A phenylalanine flanked by a tyrosine and a glutamate marks this site on MraZ, a transcriptional regulator from Entotheonella. The binder is an antibody Fv. All structures and binding effects here are model predictions, and experiments might disagree.

Target sequence: MLLGEYQLSLDDKGRLSVPAALRTSLRDLYAPEDATLVVTKYFEHCLVIYPQPVWRDIETQLLELPNDPPSRAFLRQFCASATVCNLDRQGRILVPAKLRQYAGLASEALVIGMMRKLELWSPERWEAYESSANAQFDTNPNLMGLRL

Starting design: VH: QVQLVQSGAEVKKPGSSVKVSCKASGGSSNGFNAGWVRQAPGQGLEWVGSVFPTLVIINYARKFQGRVTITADKSSNIAYMELTSLRFEDTAVYYCARIERRLLLLLLFMPSYYMDVWGQGTTVTVSS VL: QSALTQPPSASGSPGQSVTISCTGTYNEDGGFGAISWYQQHAGKVPKLMIFEDSKRPSGVPDRFSGSKSGNTASLTVSGLQAEDEADYYCSSHALFDMMFVFGGGTKLTVL

A model of the two together, with the target as the first chain:
Amino acid sequence: MLLGEYQLSLDDKGRLSVPAALRTSLRDLYAPEDATLVVTKYFEHCLVIYPQPVWRDIETQLLELPNDPPSRAFLRQFCASATVCNLDRQGRILVPAKLRQYAGLASEALVIGMMRKLELWSPERWEAYESSANAQFDTNPNLMGLRL
Amino acid sequence: QVQLVQSGAEVKKPGSSVKVSCKASGGSSNGFNAGWVRQAPGQGLEWVGSVFPTLVIINYARKFQGRVTITADKSSNIAYMELTSLRFEDTAVYYCARIERRLLLLLLFMPSYYMDVWGQGTTVTVSS
Amino acid sequence: QSALTQPPSASGSPGQSVTISCTGTYNEDGGFGAISWYQQHAGKVPKLMIFEDSKRPSGVPDRFSGSKSGNTASLTVSGLQAEDEADYYCSSHALFDMMFVFGGGTKLTVL
Repeated sequence: MLLGEYQLSLDDKGRLSVPAALRTSLRDLYAPEDATLVVTKYFEHCLVIYPQPVWRDIETQLLELPNDPPSRAFLRQFCASATVCNLDRQGRILVPAKLRQYAGLASEALVIGMMRKLELWSPERWEAYESSANAQFDTNPNLMGLRL
Repeated sequence: QVQLVQSGAEVKKPGSSVKVSCKASGGSSNGFNAGWVRQAPGQGLEWVGSVFPTLVIINYARKFQGRVTITADKSSNIAYMELTSLRFEDTAVYYCARIERRLLLLLLFMPSYYMDVWGQGTTVTVSS
Repeated sequence: QSALTQPPSASGSPGQSVTISCTGTYNEDGGFGAISWYQQHAGKVPKLMIFEDSKRPSGVPDRFSGSKSGNTASLTVSGLQAEDEADYYCSSHALFDMMFVFGGGTKLTVL
């Protein structure tokens, strides 16, 4: 599982060093050819990063969408923004400029492990999100069956 | 219980600016997400822009980009909308509304936004 | 620009059902999120009637119902009453850019 919260720096080209703990998790979870990463837009102006096997599961679900205008519009935003962002020899990934602009990333970013995916946030937006009350937890019926 | 109270009506000349305020009362002191919606006489509702202090996001409708500035003061629970270079066509009632946020877990945790509480409206009249 | 299209008017007699459609036109904005519906009586502020396509806020009668199929949302008013005479607007937001849009509105007349 991909877990934890890590504050990182981006260089002037948009490269960030993936934390060693996350690189170790990726190595333990996937064969080297399956440790390829895909980055794209996520909701609320953050980015999502998927390991290739997880991205294939997402693709399977997307292929089941009806061939109608709303589904095509979603696919154009979600899939057209998707970019392979493999780890280089120094354990870094390149985040494309258009995705950095969408997510409000400058010199710093925050990476969140979300079990099967990573999320990439502006530190300012993540701080605001954490500070916000989320009244949905107490009343969300999808959460009522969880043993935490 | 939450109420949105807007600043009073304004009469402005073409080319001037207006700043409308919207204060939330009876709710949390952590700020609120605000949408600004206008309605010209005899016309429908038109979204102007929104501020999400909880996400550090501000959006403007393309029609108003370059003329509108939307801000929020989280500590006082006040949102503001300023519209510059006023035209006769900007004569309208300007509403603020609280934007509520829910996550739809069945749709890739998609957020759902809707305007659950509306202010009383502020009439802005642009005339010579 | 993405748009929501509503019929300009609808009518029904007391006790009947009326359905108002809201059809999305998708351009570069990546699709819409869930639909909300607003009622506005003449000279009054808008009021939320439906959110998340089909949910009613507390205090909204259950004769107001919402549904969505494909690119079309529907508001159904059953058991039509005189006080239901109002303008009705659908609204949504772009999934990624969080840009809002309102439909042009439907004037509901109770005959």

Numbering is sequential along each chain. H: and L: mark the binder's heavy and light chains; unprefixed residues belong to the target. Initially, CDR-H3 and CDR-L3 meet Phe43 and Glu44, CDR-H2 reaches the helix bearing Arg125, and CDR-L1 lies along Pro69 to Gln77.

The first variant has threonine in place of H:Asn30, methionine in place of H:Pro53, and tyrosine in place of both H:Arg101 and H:Pro111. The first two original residues graze Ser131 and Ala128, the arginine forms a salt bridge with Glu44, and H:Pro111 rests against Phe43 and Glu44. Predicted affinity falls sharply, and no reliable pose emerges. Losing the charge pair may contribute.

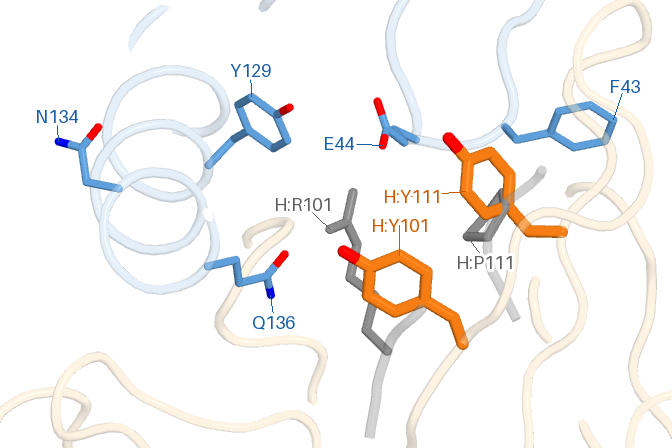
Tyrosines at H:101 and H:111 near Phe43 and Glu44, with old side chains gray, new ones orange and target residues blue. Here and below, any dashes link polar atoms that lie close in one sampled model; the text goes by what most predictions agree on, which may be fewer bonds.

Next come serine in place of H:Thr54, isoleucine in place of H:Leu103, aspartate in place of H:Phe109, and aspartate in place of L:Glu28. Beforehand, H:Thr54 meets Ser132, H:Leu103 has no steady partner, H:Phe109 brushes Tyr42 and Phe43, and L:Glu28 makes a backbone hydrogen bond to Gln77. Swapping these in gives a stronger predicted binder, which becomes the working design. H:Asp109 hydrogen-bonds to Tyr42 and forms a salt bridge with Lys117, while H:Ser54 bonds backbone to backbone with Tyr129. H:Ile103 stays unengaged, and L:Asp28 keeps the Gln77 bond. The new polar pairings plausibly help, though none is tested alone.

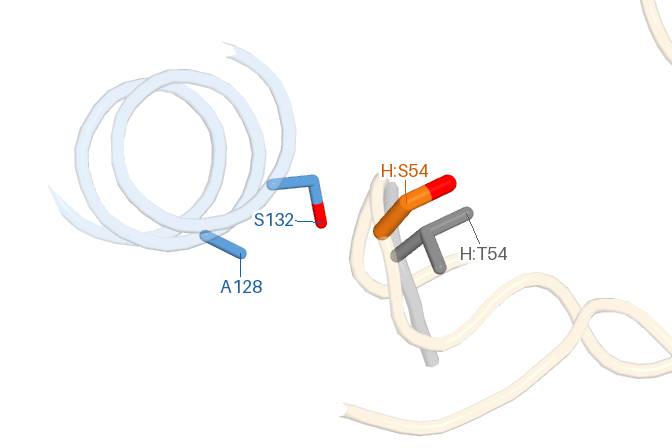
Serine in place of H:Thr54, beside Ala128 and Ser132.

The third variant carries arginine in place of H:Asn30, threonine in place of H:Val56, serine in place of H:Leu108, and aspartate in place of L:Gly30. The valine contacts Glu124 and Arg125, and the leucine nestles among Tyr42, Phe43, Phe74 and Phe78; the others touch lightly. This set is a heavy loser for predicted binding. The pose shifts, and although H:Arg30 bonds to Ser131, H:Thr56 only skims Arg125 and H:Ser108 loses steady contact. Serine is probably too small and polar for that aromatic cluster.

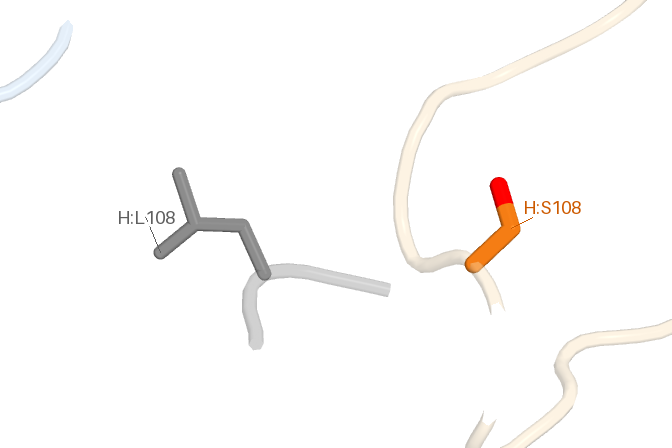
Serine in place of H:Leu108, with the old binder superposed on the new pose.

Another variant puts asparagine in place of both H:Asp109 and H:Pro111, phenylalanine in place of L:Tyr26, and glycine in place of L:Asp28. The tyrosine lies against Pro69, Pro70 and Ala73; the others engage Lys117, Phe43 and Gln77, respectively. These substitutions badly hurt modelled binding and leave the pose uncertain. Neutral asparagine cannot form the Lys117 salt bridge, one possible cost.

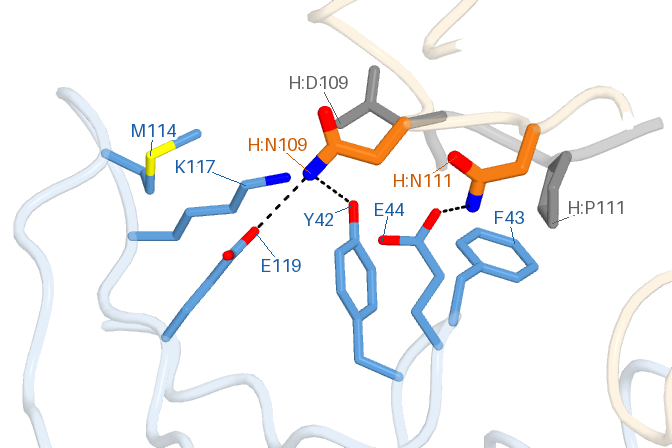
Asparagines at H:109 and H:111, with Tyr42, Phe43, Glu44 and Lys117.

Consider tryptophan in place of H:Leu55, histidine in place of H:Leu107, valine in place of H:Pro111, and tyrosine in place of L:Gly30. H:Leu55 contacts Glu44 and Trp121, H:Leu107 meets Gln61, the proline adjoins Phe43, and the glycine skims the Phe74 helix. Predicted affinity drops steeply, with no dependable pose. The added rings may crowd the interface.

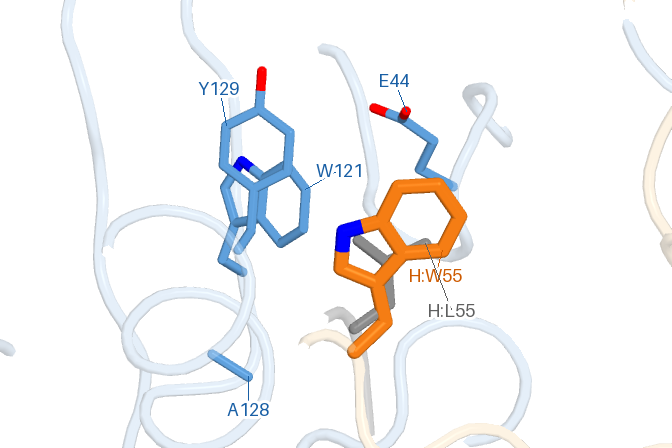
Tryptophan in place of H:Leu55, near Glu44, Trp121 and Tyr129.

The sixth variant pairs histidine in place of H:Leu55, Trp121's neighbor, with asparagine in place of L:Phe96. This CDR-L3 ring sits among Lys41, Tyr42, Phe43, Phe74, Gln77, Phe78 and Tyr102. The swap yields a much weaker predicted binder that cannot be placed reliably. Both positions become more polar, and a small amide probably fills the aromatic pocket poorly.

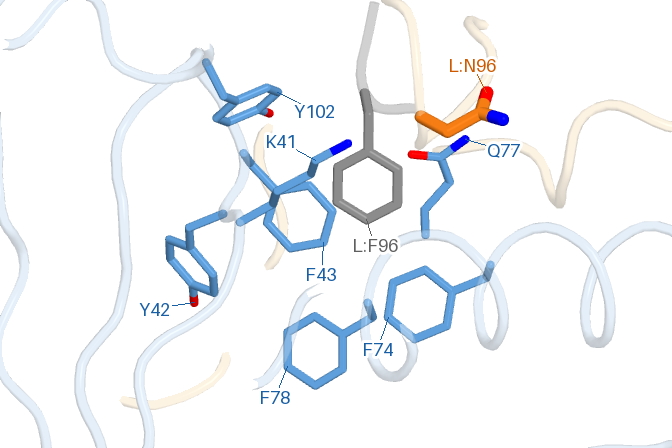
Asparagine in place of L:Phe96, among Phe43, Phe74, Phe78 and Tyr102.

Now take alanine in place of H:Arg101, aspartate in place of H:Tyr113, valine in place of L:Tyr26, and glutamate in place of L:Asp28. Both heavy-chain residues hold Glu44, the tyrosine through a hydrogen bond, while the light-chain pair contacts Pro69 to Gln77. The combination is a major loser in predicted binding, and its pose is unresolved. Glu44 loses a positive partner and may face a repelling carboxylate.

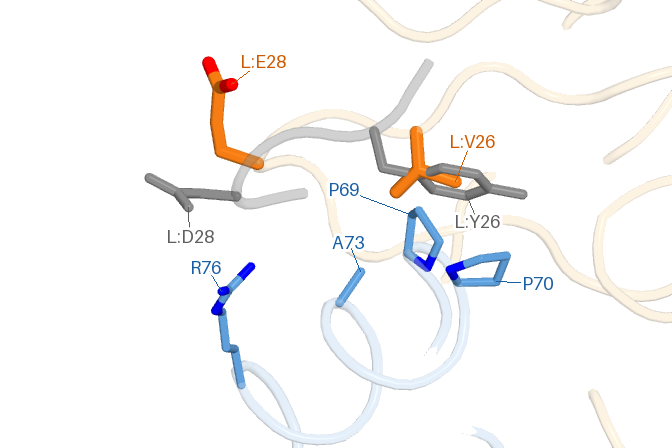
Valine at L:26 and glutamate at L:28, near Pro69, Pro70, Ala73 and Arg76.

The eighth variant has valine in place of H:Asn30, isoleucine in place of H:Leu55, arginine in place of H:Leu107, and phenylalanine in place of L:Tyr26. The originals touch Ser132 (lightly), Trp121, Gln61 and the Pro69 to Ala73 stretch, respectively. The changes hurt computed binding. H:Ile55 trades Trp121 for Tyr129, H:Val30 and H:Arg107 find no steady partner, and L:Phe26 loses Ala73. H:Leu108 also slips off Phe43 and Phe78, suggesting looser hydrophobic packing.

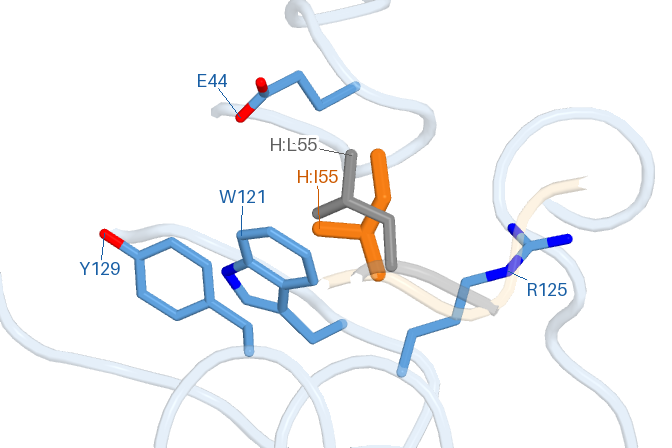
Isoleucine in place of H:Leu55, with Glu44, Trp121, Arg125 and Tyr129.

Next are isoleucine in place of H:Leu107, asparagine in place of H:Asp109, arginine in place of H:Tyr113, and alanine in place of L:Asn27. The originals meet Gln61, Lys117, Glu44 and, faintly, Ala73. Predicted affinity suffers a large loss, and no pose is trustworthy. Arginine could in principle pair with Glu44, but evidently does not rescue this combination.

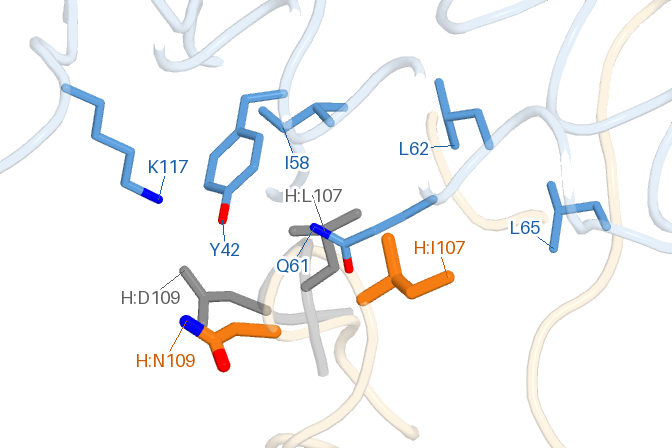
Asparagine at H:109 and isoleucine at H:107, with Tyr42, Ile58, Gln61 and Lys117.

The tenth variant brings leucine in place of H:Tyr113, phenylalanine in place of L:Tyr26, proline in place of L:Leu95, and aspartate in place of L:Phe96. The tyrosines contact Glu44 and Pro70, and both CDR-L3 residues lie against Phe43 and Phe74. The resulting binder is expected to be far weaker, with no settled pose. Burying a charge among aromatic rings is probably costly, and proline may distort the loop.

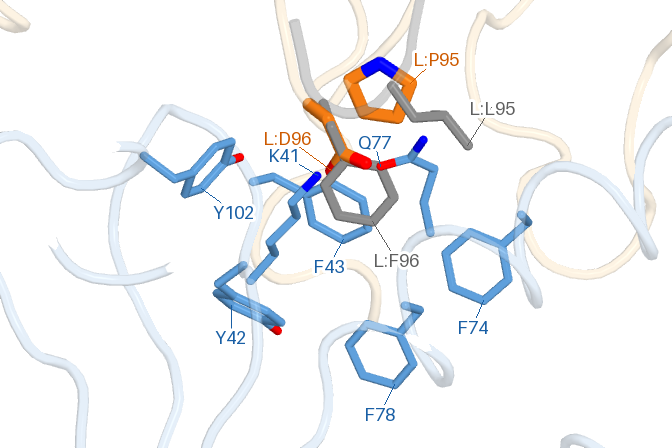
Aspartate at L:96 and proline at L:95, superposed on the earlier pose near Phe43, Phe74 and Phe78.

Then come tyrosine in place of both H:Leu107 and L:Asp28, valine in place of L:Tyr26, and glycine in place of L:Leu95. The originals contact Gln61, Gln77, Pro70 and Phe43, respectively. This set is a severe loser for modelled binding, and its placement is uncertain. Valine and glycine offer less nonpolar surface, which may matter.

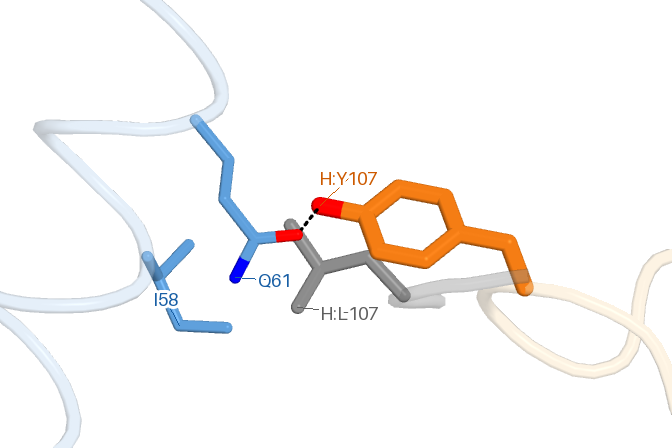
Tyrosine in place of H:Leu107, beside Ile58 and Gln61.

The twelfth variant uses arginine in place of H:Leu55, glutamine in place of H:Arg101, aspartate in place of L:Gly31, and tyrosine in place of L:Phe96. The heavy-chain pair contacts Glu44, the glycine grazes Ala73 and Phe74, and the phenylalanine fills the aromatic pocket. Predicted binding is greatly harmed, and no convincing pose appears. The pocket may not accept a hydroxyl, but the removed salt bridge is an equally plausible cause.

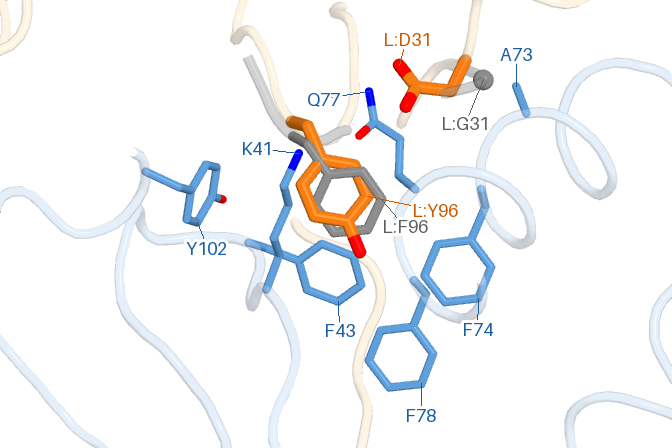
Tyrosine at L:96 and aspartate at L:31, with Phe43, Ala73, Phe74 and Tyr102.

Another set places threonine at H:Asp109, arginine at both H:Pro111 and H:Tyr113, and alanine at L:Gly31. These residues had met Lys117, Phe43, Glu44 and, lightly, Phe74. Computed affinity declines greatly, and the pose is indeterminate. Removing an acid while adding two bases may upset the charge pairing near Lys117.

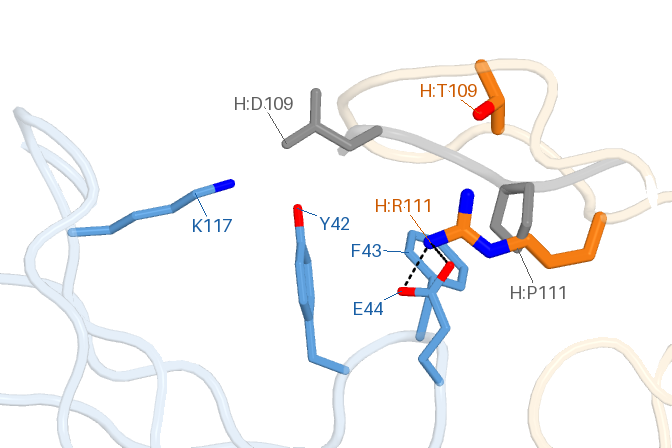
Arginine at H:111 and threonine at H:109, with Tyr42, Phe43, Glu44 and Lys117.

The fourteenth variant has glycine in place of H:Leu106 and lysine in place of L:Met99, neither of which steadily contacts the target. The swap gives a stronger predicted binder and becomes the working design. Both new residues remain unengaged. Elsewhere, H:Leu55 gains a backbone hydrogen bond to Arg125, while H:Asp109 loses its side-chain bond to Tyr42. Direct contacts do not explain the gain; altered loop shape is one possibility.

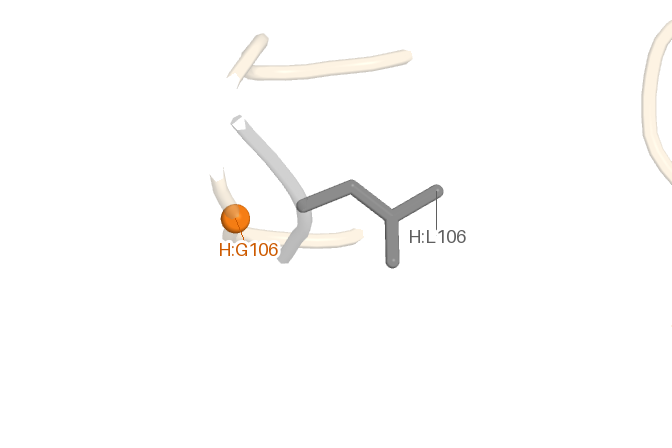
Glycine in place of H:Leu106.

The fifteenth combines serine in place of H:Asn30, which brushes Ser131 and Ser132, with glutamate in place of H:Met110, which leans on Phe43. The pair is about neutral for predicted binding and is not carried forward. H:Ser30 has no steady partner, while H:Glu110 still meets Phe43, perhaps through its methylene groups.

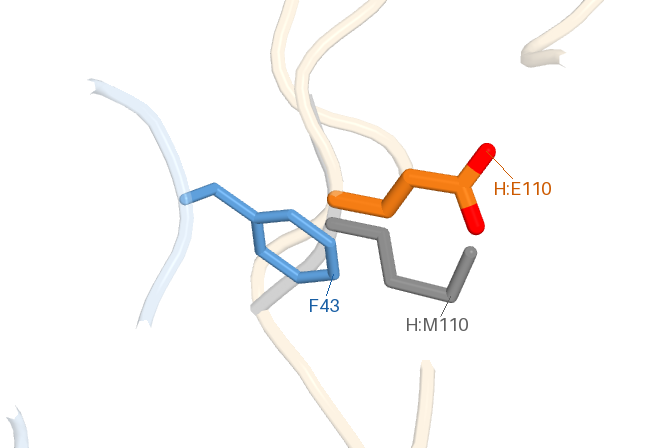
Glutamate in place of H:Met110, beside Phe43.

The best design is the fourteenth variant, carrying H:Ser54, H:Ile103, H:Gly106, H:Asp109, L:Asp28 and L:Lys99. Its interface is modelled with confidence, and its predicted binding far exceeds that of the start.

Final design: VH: QVQLVQSGAEVKKPGSSVKVSCKASGGSSNGFNAGWVRQAPGQGLEWVGSVFPSLVIINYARKFQGRVTITADKSSNIAYMELTSLRFEDTAVYYCARIERRILLGLLDMPSYYMDVWGQGTTVTVSS VL: QSALTQPPSASGSPGQSVTISCTGTYNDDGGFGAISWYQQHAGKVPKLMIFEDSKRPSGVPDRFSGSKSGNTASLTVSGLQAEDEADYYCSSHALFDMKFVFGGGTKLTVL

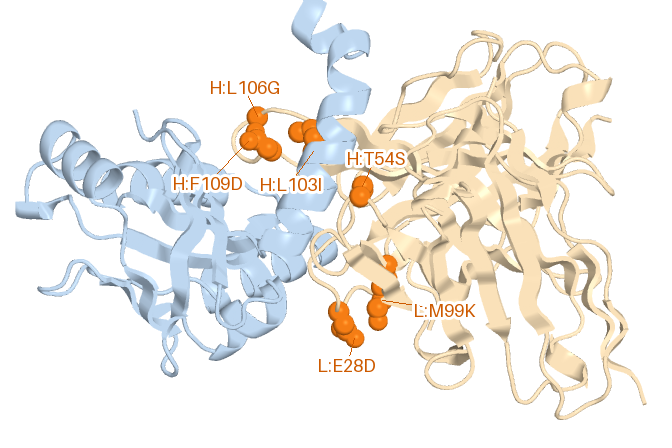
The final complex, with the target pale blue, the binder pale orange and side chains that differ from the start as orange spheres.

Because substitutions came in groups, preferences at single positions remain inferences. The predictions favor nonpolar side chains against the aromatic cluster of Tyr42, Phe43, Phe74 and Phe78: phenylalanine at L:96, leucines at L:95 and H:108, and proline at H:111. Leucines also suit H:55 against Trp121 and H:107 against Ile58 and Gln61. Around this core, they favor complementary polar partners, with H:Arg101 and H:Tyr113 holding Glu44, H:Asp109 facing Lys117, and the CDR-H2 backbone bonding to Arg125 and Tyr129. H:110 appears more tolerant, and noncontacting loop positions can offer gains. The predictions argue against putting small or polar residues into the aromatic cluster, or stripping Glu44 and Lys117 of their charged partners.